# Reading a nanobody interface on an archaeal Mrr domain

The surface this nanobody covers is a largely polar patch of helices, strands and loops, with acidic and basic side chains around an exposed tyrosine. It belongs to an archaeal restriction endonuclease type IV Mrr domain-containing protein, possibly just one domain of it. All structures and binding changes here are computed predictions, not experimental observations.

Target sequence: MRLDEVENYTQLKDILEKANWRKFEEIVGKIFEYNGYEVKVSKVVSFENTKRQYDVIAKRNHCIIVDCKRWDNKRRIKHGLRKAVEDQIERIKKLSTEREKYPLIVLSCFSPIERFNKVPIISVYKLNSFLTNFSLAKQNILSI

Starting nanobody: EVQLVESGGGLVQAGGSLRLSCVASGISLNGFGLAWYRQPPGNERDWVATIRGGVTDYADSVKGRFTVSRDNAKNTLYLQMNSLEPEDTATYYCWDGFRNIWGQGTLVTVSS

The predicted pose of the binder on its target:
Amino acid sequence: MRLDEVENYTQLKDILEKANWRKFEEIVGKIFEYNGYEVKVSKVVSFENTKRQYDVIAKRNHCIIVDCKRWDNKRRIKHGLRKAVEDQIERIKKLSTEREKYPLIVLSCFSPIERFNKVPIISVYKLNSFLTNFSLAKQNILSI
Amino acid sequence: EVQLVESGGGLVQAGGSLRLSCVASGISLNGFGLAWYRQPPGNERDWVATIRGGVTDYADSVKGRFTVSRDNAKNTLYLQMNSLEPEDTATYYCWDGFRNIWGQGTLVTVSS
């Protein structure tokens, strides 16, 4: 089943469990949409003299700005995650919005660490449950 | 063709109650992540509530006053709004997040 044929969460969960996606950012976006977020995927935004790509921008009464990582090398994941978090913090500072912004890292695999610098690092397989509890979790998440 | 149609808006006094309905056609609402949004006059659209697989979530500003529910037999999403305040004045929209389909909206005006 292709992602554009999906009509409910049961079908989306089957795609996740079979690891059957063409573009990781799109399936992350669908999980956010299921949770009531308006979503932009792979959005390029121009600033003064630079451009930055945002893998997923998810909006409700707040914004969650997501960096999506498809990594398969367990030995280098921890070092790469610190860099990814630092880059994501800088990236969301540039994004102009009236709503509070929360950075998030979503991995295609299970993570050896679950946060760094108050930025959550969540496996895609745990993303739906994370969003279910976001109202409580956000108290310990960096906001900008 | 998939359509979402809201109804039940109107003028109500502060402290009053109103029940909004969103009827879907062309699809079954069962299993969908569905939301209510509202747009106050001159402002951006704000999230109000989400219902998905029996789990509900609410914006802090409406928690305890508003209840989202679904009747699968009638293919209808509801928003029960109690203890209404003037700041609840907005056009209310239902939304199917998977298909990115919005209703036309229904206006709720809360007078003091």

Numbering runs sequentially along each chain and follows no antibody scheme. At the start, the binder's CDR1 and CDR3 meet the target's loop at Glu7 and Asn8, CDR2 lies against target Tyr34, Asn35 and Thr132, and the framework forms salt bridges. Every substitution is made in the binder, on the best design so far, called the template.

## 1. Phe98 to Asn

What happens when Phe98 in CDR3 becomes Asn? The variant ranks higher and becomes the template.

The phenyl ring rested against target Val6, Glu7, Asn8 and Tyr34. Asn gives up that packing but hydrogen bonds to the target's Val6 backbone and to Lys30, while keeping the existing backbone bond to Lys30. Binder Trp95 also gains contact with target Glu33. The new polar bonds, or relief from a bulky ring, may account for the gain.

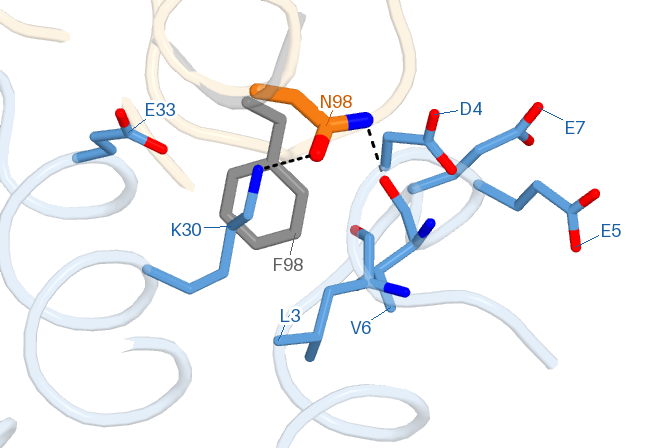
Phe98 to Asn near target Val6, Glu7 and Lys30, with the old side chain gray, the new one orange and the target's residues blue. The close-ups each come from a single predicted structure, whose polar contacts are dashed; the text counts only contacts that most of the models share.

## 2. Phe32 to Ser and Val55 to Ile

How does the design respond to Phe32 to Ser in CDR1 together with Val55 to Ile in CDR2? The modelled interface improves, and both substitutions are carried forward.

Phe32 lay against target Glu7, Asn8, Lys30 and Tyr34, whereas Ser only grazes Tyr34. The longer Ile55 settles against target Thr132, which Val scarcely reached. Meanwhile, binder Asn98 loses its newly gained hydrogen bonds, binder Tyr37 loses its bond to the target's Lys59 backbone, and binder Arg99 approaches the like charge of target Arg2. Better packing at position 55 or less crowding at 32 could outweigh these costs, but their shares cannot be separated.

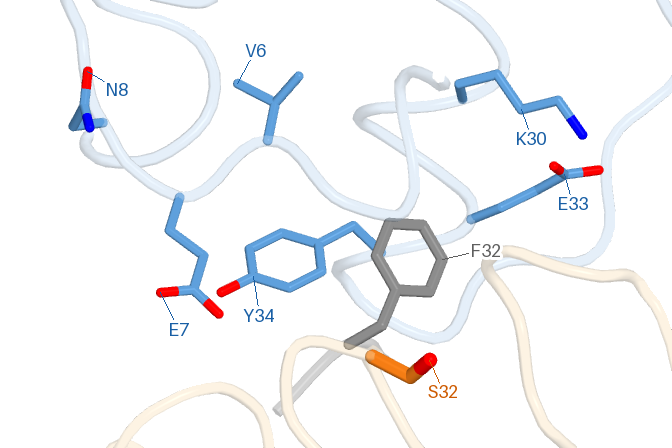
Phe32 to Ser, with target Glu7, Asn8, Lys30 and Tyr34.

## 3. Gly97 to Arg

What does Gly97 to Arg do in CDR3? This variant ranks far lower, and the template stays.

Gly97 just brushes target Glu33, so a salt bridge might seem within reach. Yet with Arg the binder cannot be placed reliably. There may be no room for the side chain, or the loop may need a backbone shape that favors glycine.

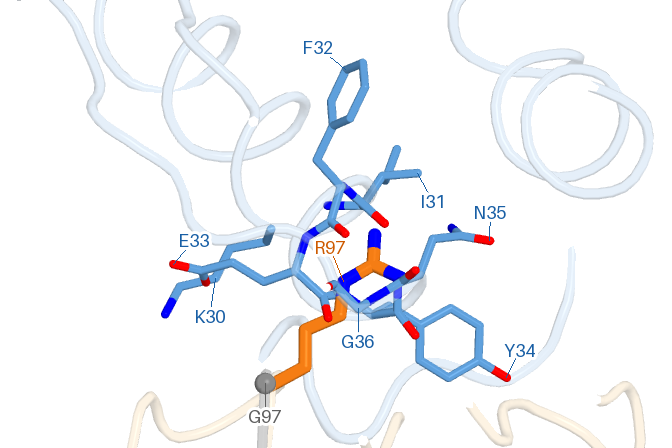
Gly97 to Arg, laid onto the template's pose beside target Glu33, Tyr34 and Asn35.

## 4. Thr50 to Val and Arg52 to Thr

What follows from changing Thr50 to Val and Arg52 to Thr, both in CDR2? The pair is expected to reduce affinity sharply and is dropped.

Thr50 sits against target Asn35 and Gly36. Arg52 lies along target Tyr34 and Asn35, hydrogen bonding to Asn35, Thr132 and the Asn128 backbone. The variant has no dependable docking position. A short Thr probably cannot span the arginine's network, though the hydroxyl lost at position 50 may matter too.

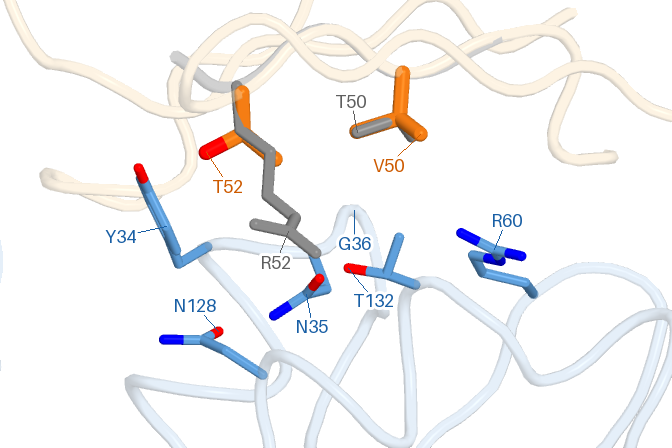
Thr50 to Val and Arg52 to Thr, laid onto the template's pose near target Tyr34, Asn35, Gly36 and Thr132.

## 5. Gly33 to Asn

How does Gly33 to Asn fare in CDR1? The modelled interface deteriorates severely, so Gly is kept.

Gly33 makes glancing contact with target Tyr34. An amide could offer hydrogen bonds, but the binding geometry becomes uncertain. Perhaps the glycine's small size is what lets CDR1 approach this part of the target.

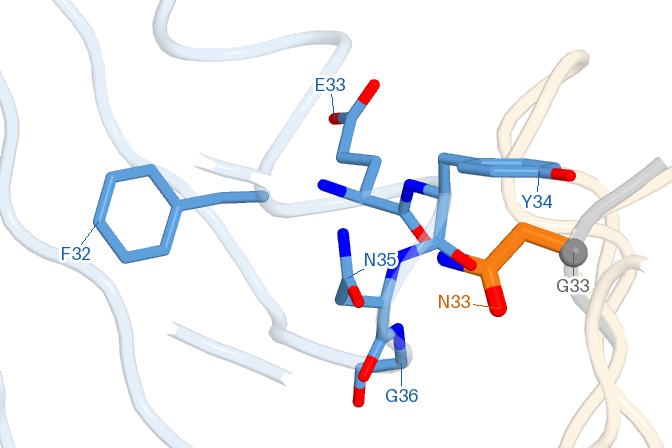
Gly33 to Asn, laid onto the template's pose next to target Glu33, Tyr34 and Asn35.

## 6. Gly97 to Met and Arg99 to Leu

Where do Gly97 to Met and Arg99 to Leu, both in CDR3, leave the design? They leave it ranking much lower, and neither is kept.

Leu would remove the like-charge pairing with target Arg2, while Met adds bulk where Gly skims target Glu33. No trustworthy complex emerges. Crowding at position 97 would fit the earlier Arg result, but either substitution could contribute.

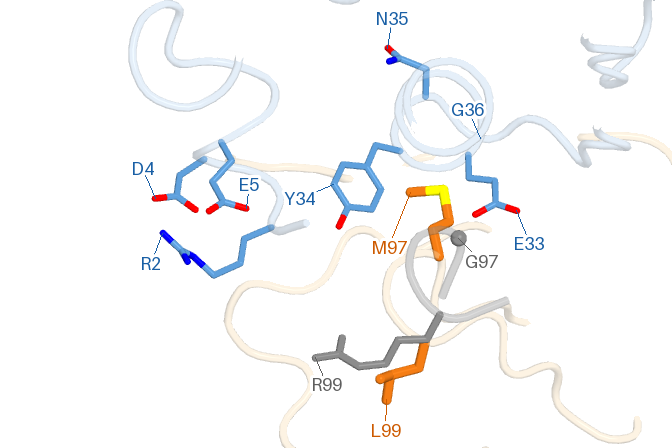
Gly97 to Met and Arg99 to Leu, with target Arg2, Glu33 and Tyr34.

## 7. Gly33 to Ala

What is the effect of Gly33 to Ala, which adds only a methyl group? A large reduction in affinity is expected, and the template is unchanged.

Even this addition beside target Tyr34 leaves the binder's placement unresolved. Since Ala is small and nonpolar, the difficulty seems to lie in having any side chain here, whether through crowding or restricted backbone angles.

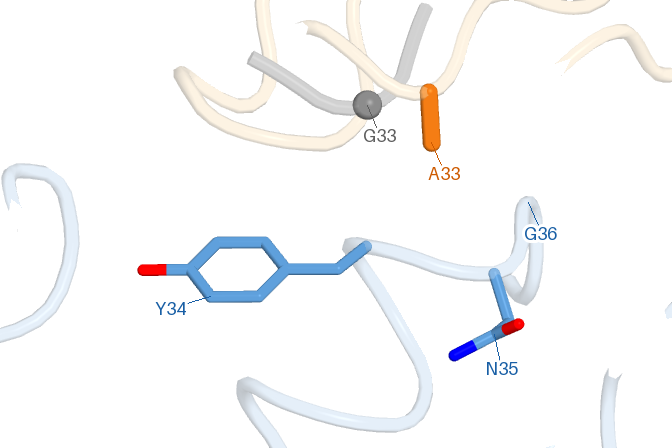
Gly33 to Ala beside target Tyr34, Asn35 and Gly36.

## 8. Thr50 to Val and Gly97 to Phe

What comes of combining Thr50 to Val with Gly97 to Phe? The combination ranks far below the template and is set aside.

Val keeps roughly the shape of Thr beside target Asn35 and Gly36, while Phe introduces a rigid ring near target Glu33. The predicted arrangement is too uncertain to read contacts from. The ring is a plausible cause, but Val50 has not been tested alone.

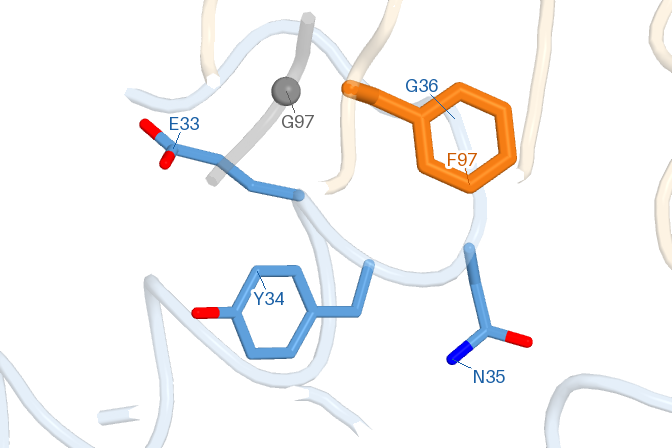
Gly97 to Phe near target Glu33, Tyr34, Asn35 and Gly36.

## 9. Gly33 to Asp and Arg99 to Asp

How do Gly33 to Asp and Arg99 to Asp play out together? The modelled interface deteriorates greatly, and both are discarded.

Asp99 might attract target Arg2, but that stretch of the target also carries Asp4 and Glu5. Asp33 puts a charged group where Gly lightly met target Tyr34. No clear binding mode results. Losing Gly33 could be enough to explain this, so little is learned about position 99.

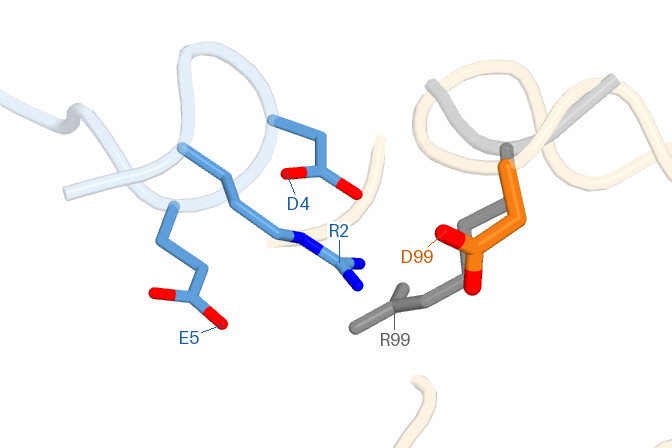
Arg99 to Asp, laid onto the template's pose near target Arg2, Asp4 and Glu5.

## 10. Gly33 to Thr

And what about Gly33 to Thr? It ranks far lower, so the glycine remains.

Here the contacts can be read. Thr33 presses against target Tyr34 and hydrogen bonds to its backbone. Binder Arg52 gains a hydrogen bond to target Asn128, and binder Asn100 reaches target Glu33. However, binder Thr50 loses its packing with target Asn35 and Gly36, as does binder Arg52 with Asn35. The side chain appears to ease CDR2 out of its seat, showing how local gains can come with a poorer overall fit.

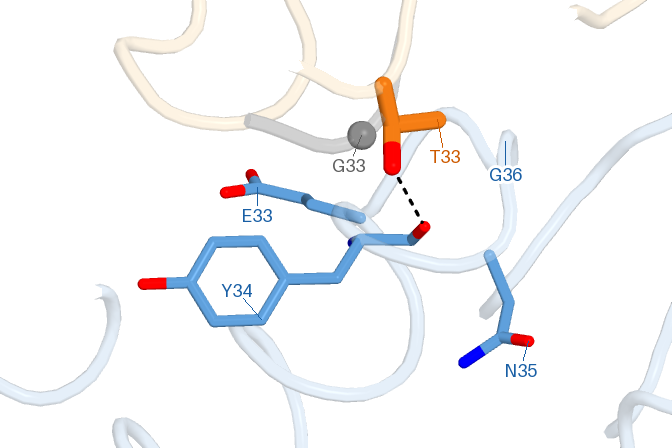
Gly33 to Thr against target Glu33, Tyr34, Asn35 and Gly36.

## 11. Gly31 to Leu

What happens with Gly31 to Leu, also in CDR1? The substitution is expected to reduce affinity substantially and is not adopted.

Gly31 has only faint contact with target Asp4 and Tyr34, and with Leu the binder finds no well-defined position. These sparse contacts do not explain the loss, though a bulky side chain might distort the loop.

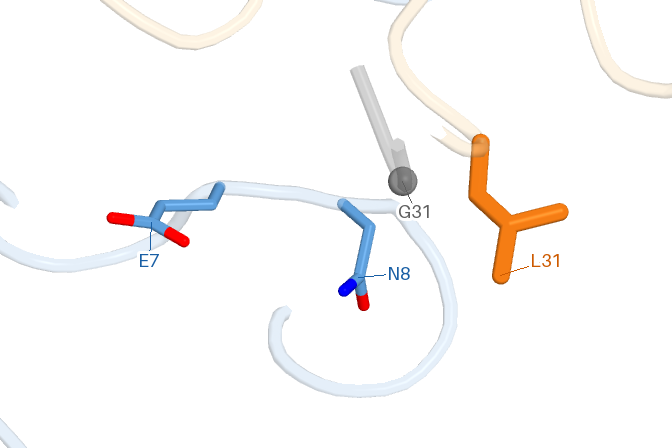
Gly31 to Leu near target Glu7 and Asn8.

## 12. Asn98 to Leu

What does Asn98 to Leu bring to CDR3? It is expected to enhance affinity greatly, and this variant becomes the template.

In the outgoing template, Asn98 merely leans on target Tyr34. Leu nestles among target Val6, Glu7, Asn8, Lys30 and Tyr34, and restores the backbone hydrogen bond to Lys30. Binder Gly31 gains a backbone-to-backbone bond with target Tyr9, and binder Arg99 leaves target Arg2 for a salt bridge with Glu7. The costs are binder Arg52's bond to target Thr132 and binder Trp95's contact with target Glu38.

Why would Leu help when removing Phe also helped? Both reach the same residues, so shape may matter more than hydrophobicity alone, with the smaller, flexible Leu fitting more easily. Phe was present alongside Phe32, however, so the comparison is indirect.

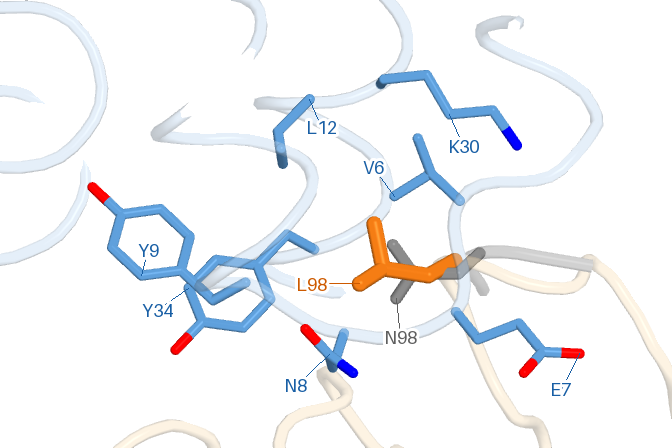
Asn98 to Leu among target Val6, Glu7, Asn8, Lys30 and Tyr34.

## 13. Arg52 to Leu

How does CDR2 respond when Arg52 becomes Leu? The modelled interface deteriorates markedly, and Arg is retained.

Arg52 lay against target Tyr34 and Asn35 and hydrogen bonded to Asn35. Leu cannot make that bond, and the binder adopts a different pose, with Leu touching target Ile31, Tyr34 and Asn128. The arginine's reach and polar tip probably help fix the binder's orientation.

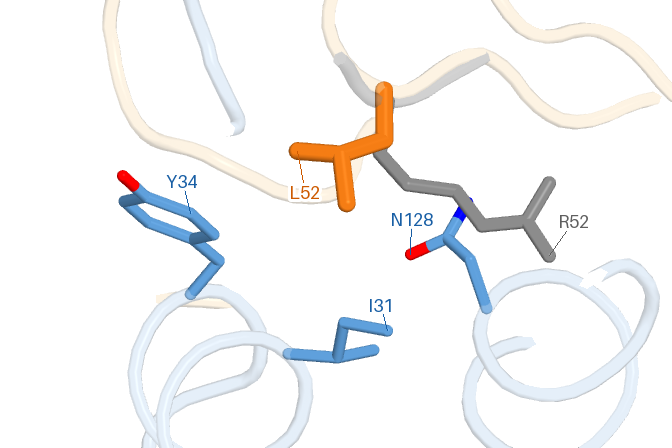
Arg52 to Leu with target Ile31, Tyr34 and Asn128, the old binder laid onto the new pose.

## 14. Ile55 to Arg

What results from Ile55 to Arg in CDR2? The variant ranks much lower, leaving Ile in place.

Ile55 offers target Thr132 a compact nonpolar surface. With Arg, the docking becomes unreliable. A long, charged side chain may fit poorly here, especially near binder Arg52.

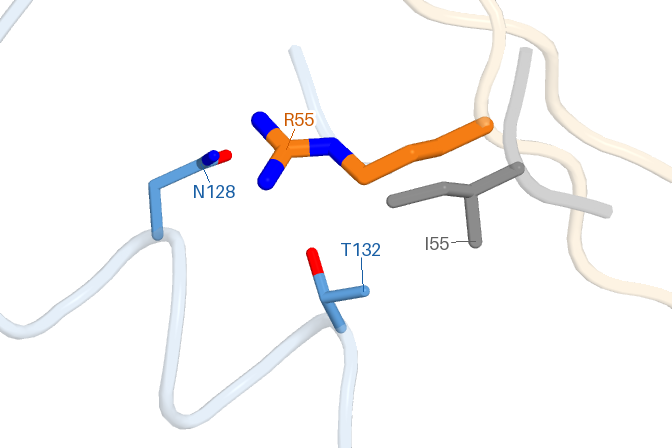
Ile55 to Arg near target Asn128 and Thr132.

## 15. Gly97 to Arg

How does Gly97 to Arg fare now that Leu98 is its neighbor? Once again a steep reduction in affinity is expected, and the template stands.

Gly97 still only skims target Glu33, and Arg again leaves the complex poorly defined. The same result on different templates suggests a constraint at position 97 itself.

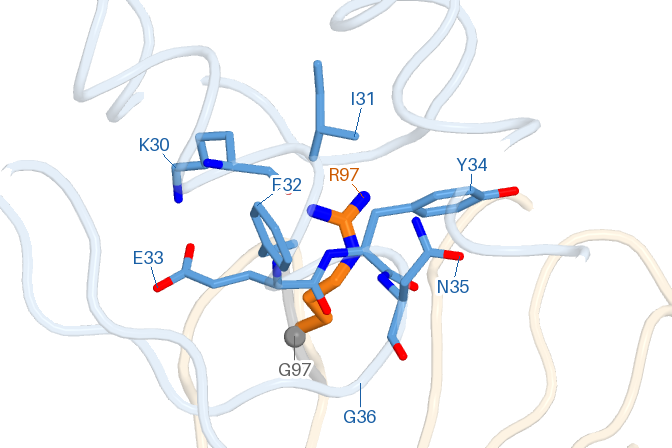
Gly97 to Arg, laid onto the template's pose by target Lys30, Glu33 and Tyr34.

## 16. Arg52 to Phe

What does an aromatic ring do in CDR2, with Arg52 changed to Phe? This variant ranks far lower and is not carried forward.

Phe could in principle stack with target Tyr34, but it cannot replace the hydrogen bond to target Asn35, and no convincing placement is found. As with Leu, nonpolar bulk seems unable to stand in for a long hydrogen-bond donor.

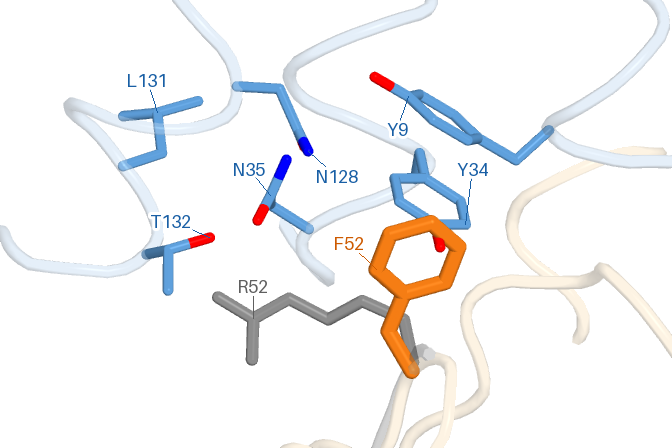
Arg52 to Phe, laid onto the template's pose near target Tyr34, Asn35 and Thr132.

## The resulting design

The best design overall is variant 12, which carries Phe32 to Ser, Val55 to Ile and Phe98 to Leu. It ranks far higher than the starting nanobody, and its interface is predicted with confidence.

Final nanobody: EVQLVESGGGLVQAGGSLRLSCVASGISLNGSGLAWYRQPPGNERDWVATIRGGITDYADSVKGRFTVSRDNAKNTLYLQMNSLEPEDTATYYCWDGLRNIWGQGTLVTVSS

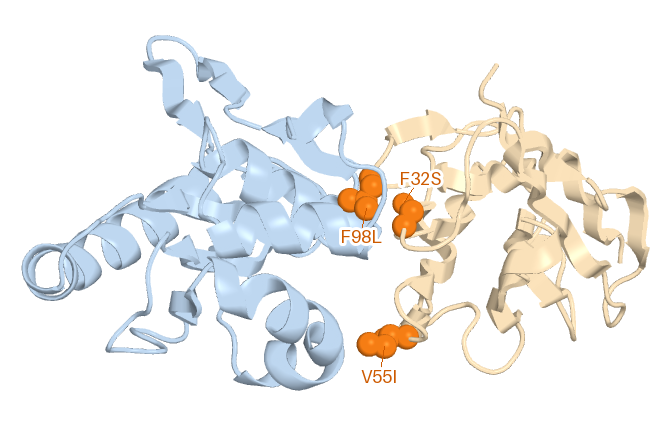
The whole final complex, with the target pale blue, the binder pale orange and the side chains that differ from the start as orange spheres.

## What this target wants from a binder

The predictions favor a medium-sized aliphatic side chain at binder position 98, lying between the target's Val6 to Asn8 loop, Lys30 and Tyr34. They favor Arg at binder position 52, resting on target Tyr34 and hydrogen bonding to Asn35. A small Ser32 and a nonpolar Ile55 against target Thr132 are favored as a pair.

Other contacts support the modelled complex, though their individual worth is untested. Binder Arg99, Arg45 and Asp57 form salt bridges with target Glu7, Glu38 and Arg60, respectively, and binder Glu44 and Asp46 pair with the target's Arg99. The binder's Tyr37, Trp47, Thr50, Trp95 and Trp102 cover the target's stretch from Glu33 to Glu38 and its loop at Arg60 and Asn61.

The predictions argue against nonpolar replacements for Arg52, against Arg at position 55, and against disturbing the binder's glycines. That case is strongest for Gly33, good for Gly97, and rests on Leu alone for Gly31. On this surface, a residue that hardly contacts the target is not necessarily a space waiting to be filled.